# Designing a nanobody against a Flavobacterium DUF2007 protein

The only tryptophan in this DUF2007 domain-containing protein from Flavobacterium sits beside a phenylalanine, in a largely hydrophobic site made mostly of helices.

Target sequence: MSLVIVFSGNEISALAIKAELEINGILVILKNEIQATAMAGFWSPYSGVDVLVNKKDVMQAKLLVEKIINF

Starting nanobody: EVQLVESGGGLVQAGGSLRLSCVASGIINLKYGAAWYRQPPGNERDWVATIVASETYYADSVKGRFTVSRDNAKNTLYLQMNSLEPEDTATYYCWDAIHNIWGQGTLVTVSS

Here is the predicted structure of the unmutated complex.
């Protein structure tokens, strides 16, 4: 399994991106979620969480991320 | 133009209630993740409440008294504040998590 980062941001933005990707049937893994929560709390605006998807889903995931960012 | 605009602040006596609103424009869509923060006079900005992925979260100091909600059709975030205490006095800020954009704030003053 080859994982690719499609978004990086604060924990709240990463959760929002994850939820949208999962509704569209894309498996998502968050990296650094536990460490970010412990250090700055769940609600910190600081970046540090990566959103990863399987390489096969990268094109669809990036299009969805772009839609979220550019409403 | 891209902005968040808070409103609804004012002077209220302890025990009272206020409802804050935050209207987003431009590329901001508050349905994806948004929060309220507050900055008491002379202090740092503190987290108050978050709404993300159909869930809500609250700071211990406001839990049971404050409710965050949103109207996605109006691209508006709300904060209902009940049982207000003098310690709730602060400038309240709306925050867009996706773009890391802050509003200009609305002042809430709670008198004893």

The structures are modelled, and every effect on binding is a prediction rather than a measurement. Numbering runs sequentially along each chain, not by an antibody scheme. Each round mutates the baseline, the best nanobody so far.

## Round 1

Problem: Does predicted binding rise after Y32F in CDR1 with A97P and I98Q in CDR3?

Solution: No, it falls sharply, and no reliable pose emerges. In the baseline, Y32 and I98 meet target I68, and A97's backbone hydrogen-bonds to target N10. Proline may distort that backbone, while glutamine brings polarity to a greasy patch.

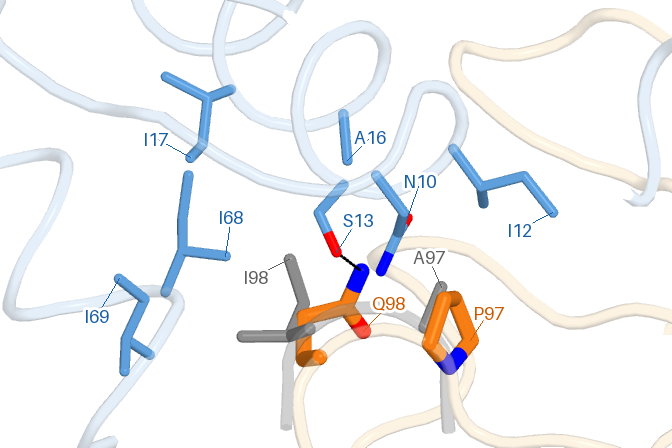
I98Q and A97P near target N10, I12, S13, I68 and I69, with old side chains gray, new ones orange and target residues blue. The close-ups each come from a single predicted structure, whose polar contacts are dashed; some don't hold up in repeat predictions, and the text doesn't count them.

## Round 2

Problem: How do V52L and Y57S in CDR2, with W95S in CDR3, affect the computed favourability of binding?

Solution: It goes down. L52 keeps target L15 and A16 but loses I12. The small serines give up Y57's contact with target W43 and W95's with target N10, I12 and P45, and the pose shifts.

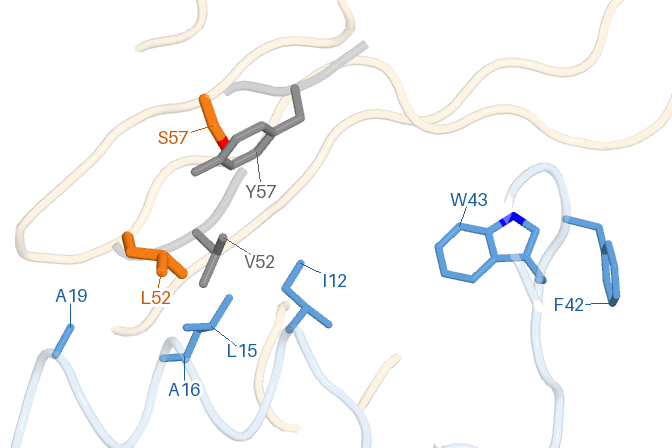
V52L and Y57S near target I12, L15, A16 and W43.

## Round 3

Problem: Should N29W (CDR1), T50M (CDR2) and N100L (CDR3) enhance or reduce affinity?

Solution: They are expected to reduce it greatly, and the pose is uncertain. Baseline N29 rests on target F71 and T50 on target I12, where larger side chains may not fit.

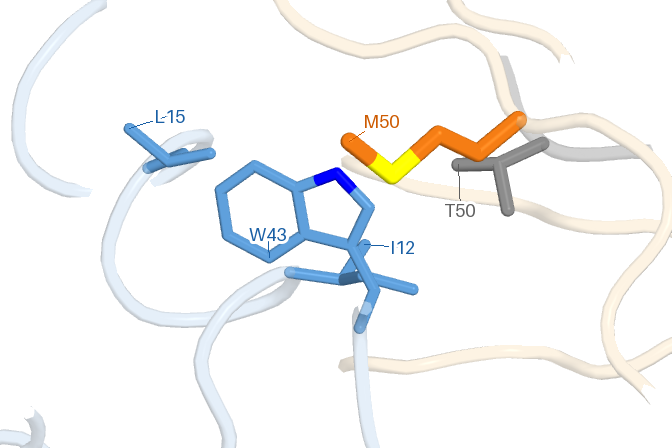
T50M near target I12, L15 and W43.

## Round 4

Problem: Are Y32A, A97L and the CDR2 mutation A53V tolerated without loss of affinity?

Solution: No, much predicted affinity is lost, and the variant cannot be placed reliably. Alanine removes the ring that meets target I68, while leucine may crowd target I12 and S13.

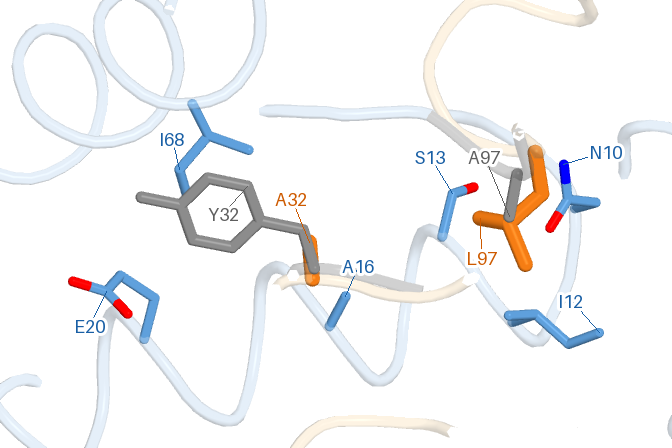
A97L and Y32A, laid onto the baseline pose, near target I12, S13 and I68.

## Round 5

Problem: Can A34V (CDR1), S54E (CDR2) and N100D (CDR3) be regarded as beneficial for engaging the target?

Solution: Yes, they are predicted to help, and all enter the baseline. None of the new side chains touches the target steadily. Binder I27 gains target N70 while framework W102 leaves target P45, so the benefit may be indirect, and no single mutation can take credit.

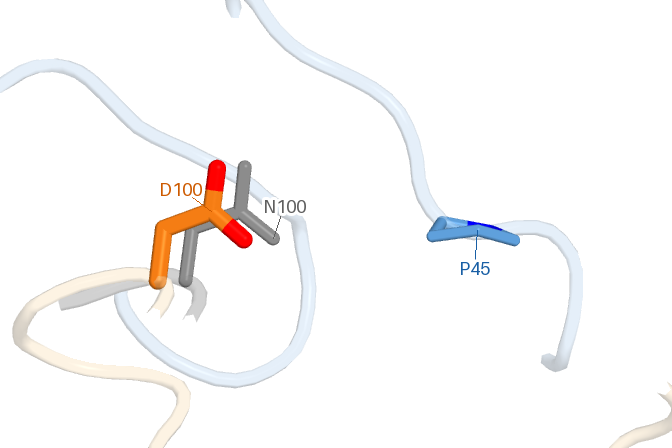
N100D near target P45.

## Round 6

Problem: Is I27L in CDR1 a gain, a loss or neutral for binding?

Solution: A predicted loss. I27 lies against target N70 and forms a backbone hydrogen bond with target F71, whereas leucine only leans on F71. Isoleucine's branching near the backbone may help position the loop.

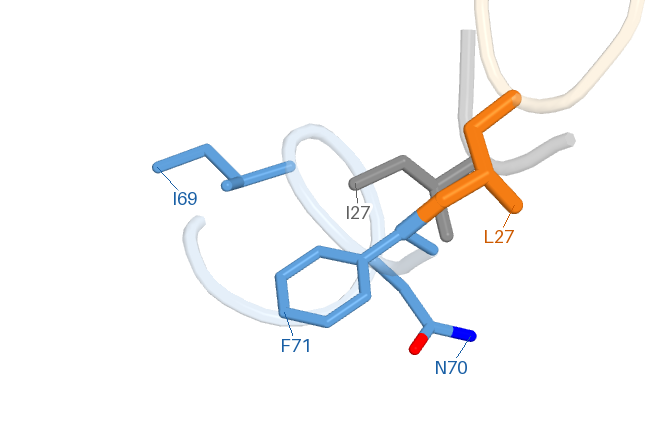
I27L near target I69, N70 and F71.

## Round 7

Problem: Does modelled binding rise after N29S and G33A in CDR1 with H99R in CDR3?

Solution: No, it falls. S29 and R99 hydrogen-bond to the target backbone, and A33 meets target I12. However, H99's packing on target I69 disappears, as does I27's on target N70. The new bonds apparently cannot repay the lost packing.

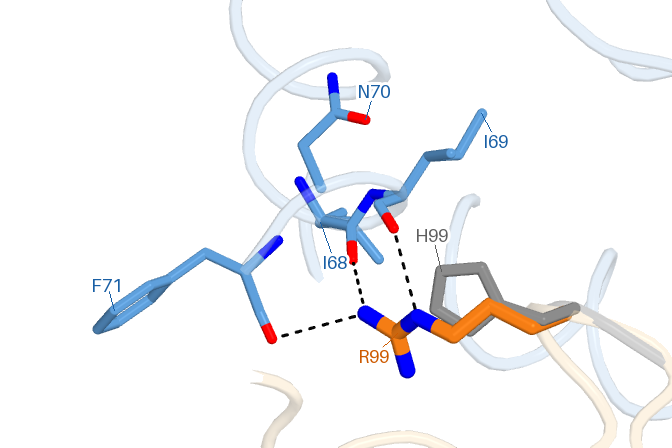
H99R near target I68, I69, N70 and F71.

## Round 8

Problem: What happens to the predicted favourability of binding with V52Y, Y57M and W95N?

Solution: It drops steeply, leaving no trustworthy pose. Tyrosine may be too large for V52's place against target I12, L15 and A16, and asparagine lacks the broad ring that covers target N10 and I12.

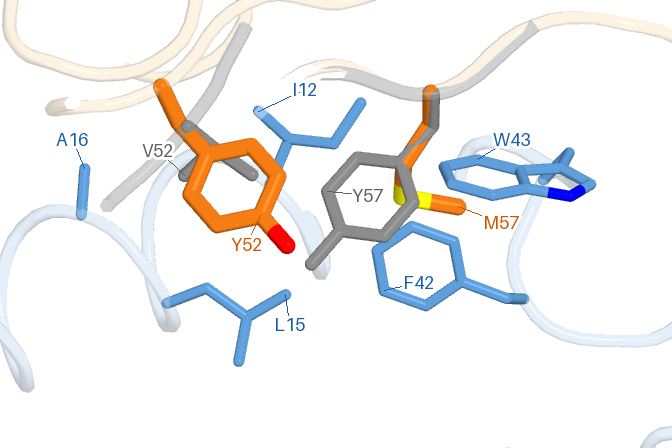
V52Y and Y57M, laid onto the baseline pose, near target I12, L15, A16, F42 and W43.

## Round 9

Problem: Is Y57F expected to enhance or reduce affinity?

Solution: It is expected to do neither, so the baseline keeps tyrosine. Phenylalanine retains target W43 but loses F42, while binder W102 regains target P45. The hydroxyl seems to contribute little overall.

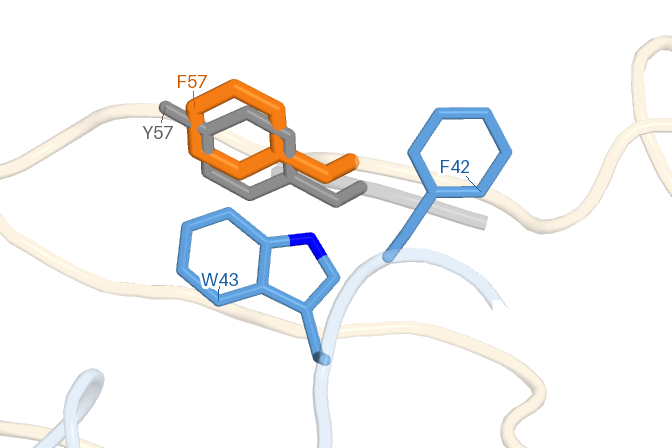
Y57F near target F42 and W43.

## Round 10

Problem: Does the nanobody tolerate Y32R, V34A and W95E without losing affinity?

Solution: No, computed affinity plunges, and the pose is unresolved. Charges replace the rings lying against target E20, I68, N10 and I12, probably at a cost in packing. V34A also undoes part of round 5.

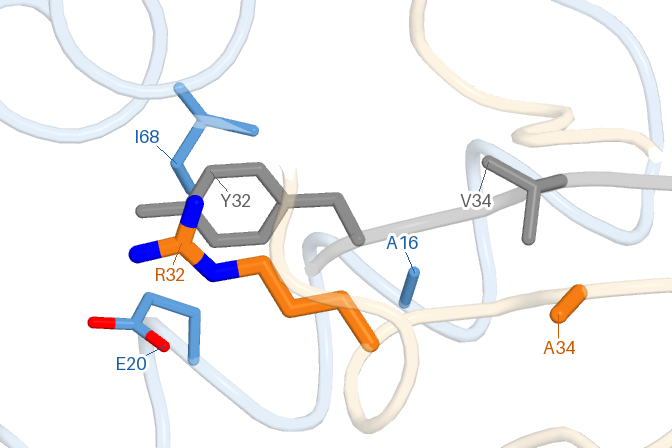
Y32R and V34A with target A16, E20 and I68.

## Round 11

Problem: Can Y57V be considered beneficial for engaging the target?

Solution: Yes, it is predicted to be beneficial and joins the baseline. Valine keeps target F42 and releases W43. Framework Y37 gains a hydrogen bond to the target F42 backbone, and framework W47 reaches target M39. A compact hydrophobic side chain may let the framework settle closer.

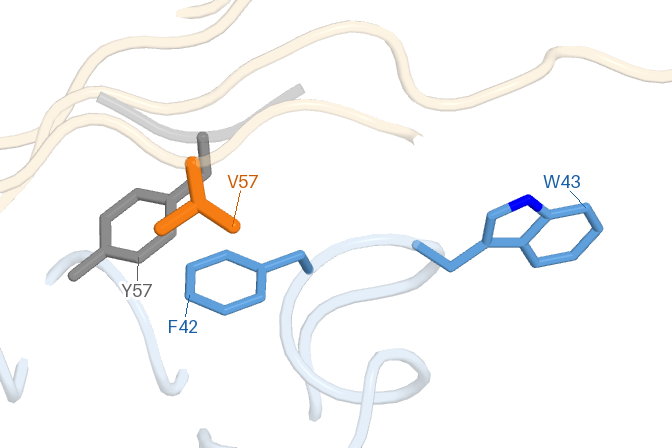
Y57V near target F42 and W43.

## Round 12

Problem: Do G26Q, N29K and Y32H, all in CDR1, amount to a gain, a loss or no change in binding?

Solution: A large predicted loss. Q26 has no lasting contact, K29 only grazes target F71, and H32 keeps target I68 but not E20. Binder I27 also loses its hold on target N70 and F71, suggesting a disturbed loop.

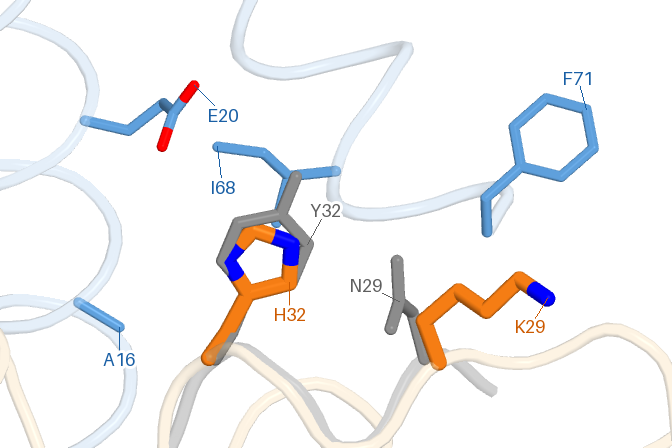
Y32H and N29K near target E20, I68 and F71.

## Round 13

Problem: Does computed binding rise after A53M, W95Y and A97S?

Solution: No, it falls a long way. M53 reaches target A19, Y95 hydrogen-bonds to target N10, and S97 to the target S13 backbone. These additions seem not to offset losing W95's packing, A97's backbone bond to target N10 and I27's contacts.

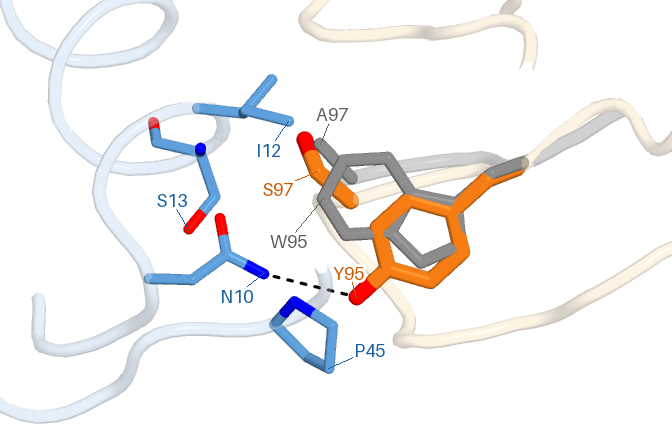
A97S and W95Y near target N10, I12, S13 and P45.

## Round 14

Problem: How does the modelled favourability of binding respond to G26F, Y32V and G33Y?

Solution: It goes down sharply, with no dependable pose. The glycines lie close to target F71, I12 and A16, where rings may clash, and valine probably cannot span target E20 and I68 as Y32 does.

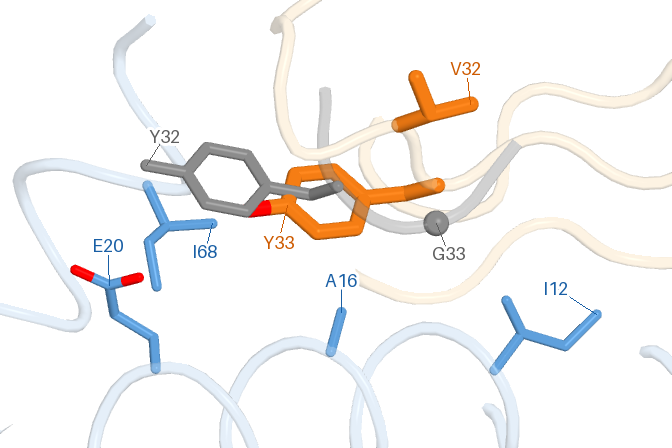
G33Y and Y32V near target I12, A16, E20 and I68.

## Round 15

Problem: Is Y32M likely to be affinity-enhancing or affinity-reducing?

Solution: It is expected to be strongly reducing. Methionine keeps target I68 but trades E20 for A16, and binder I27 loses its contacts with target N70 and F71. This single mutation suggests that a flexible hydrophobic chain cannot replace tyrosine's flat, polar-tipped ring.

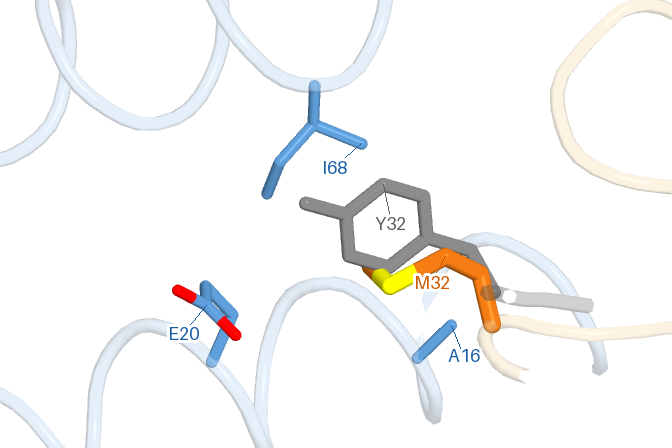
Y32M near target A16, E20 and I68.

## Round 16

Problem: Is N29S alone tolerated without loss of affinity?

Solution: No, predicted affinity drops greatly. Serine still meets target F71, so the local contact does not explain it. Elsewhere, binder I27 leaves target N70, and the framework contacts gained in round 11 vanish.

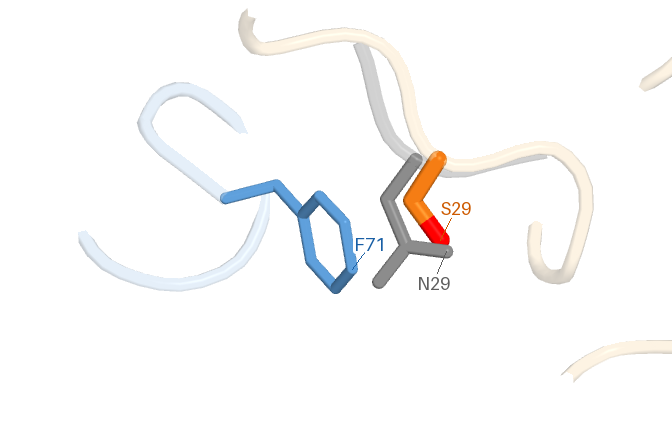
N29S near target F71.

## Round 17

Problem: Can the CDR1 mutations G26S, I28T and Y32H be counted as beneficial for engagement?

Solution: No, they are predicted to be highly detrimental. T28 settles against target F71, but H32 loses target E20, the pose shifts, and binder I27 and N29 lose their contacts with the target's C-terminus.

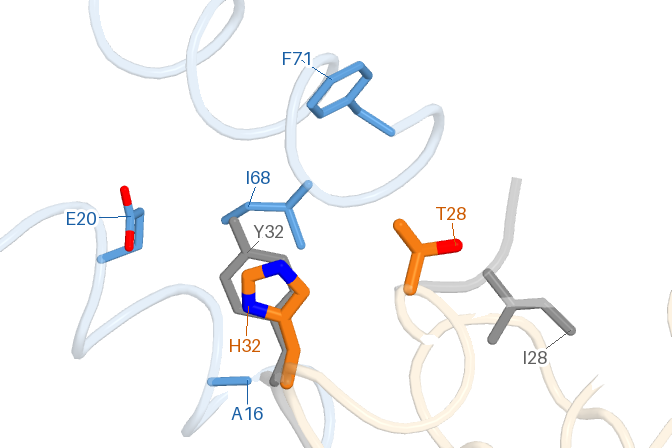
Y32H and I28T near target E20, I68 and F71.

## What does this target want from a binder?

The best design comes from round 11. It carries A34V, S54E, Y57V and N100D, has a confidently modelled interface, and is predicted to bind better than the start.

Final nanobody: EVQLVESGGGLVQAGGSLRLSCVASGIINLKYGVAWYRQPPGNERDWVATIVAEETVYADSVKGRFTVSRDNAKNTLYLQMNSLEPEDTATYYCWDAIHDIWGQGTLVTVSS

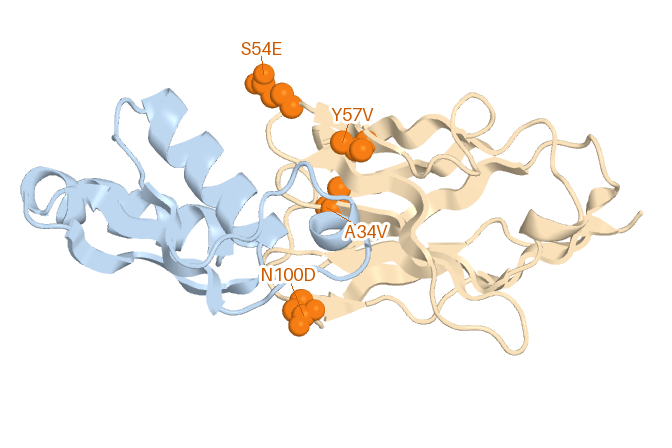
The final complex, with the target pale blue, the binder pale orange and side chains that differ from the start as orange spheres.

In CDR1, the predictions favor isoleucine at 27 and asparagine at 29 against target N70 and F71, and tyrosine at 32 across target E20 and I68. At 57 they prefer compact valine to an aromatic ring, with framework Y37 and W47 engaging the target's M39–W43 stretch. Single mutations support the choices at 27, 29, 32 and 57.

Evidence elsewhere comes from combined mutations. It favors keeping small T50, V52 and A97 and broad W95 around target I12, hydrophobic I98 and the H99 ring against target I69, and V34, E54 and D100 as a set.

The predictions argue against replacing binder Y32, adding bulk where small residues face the target's helices, and trading hydrophobic packing for charges or extra hydrogen bonds.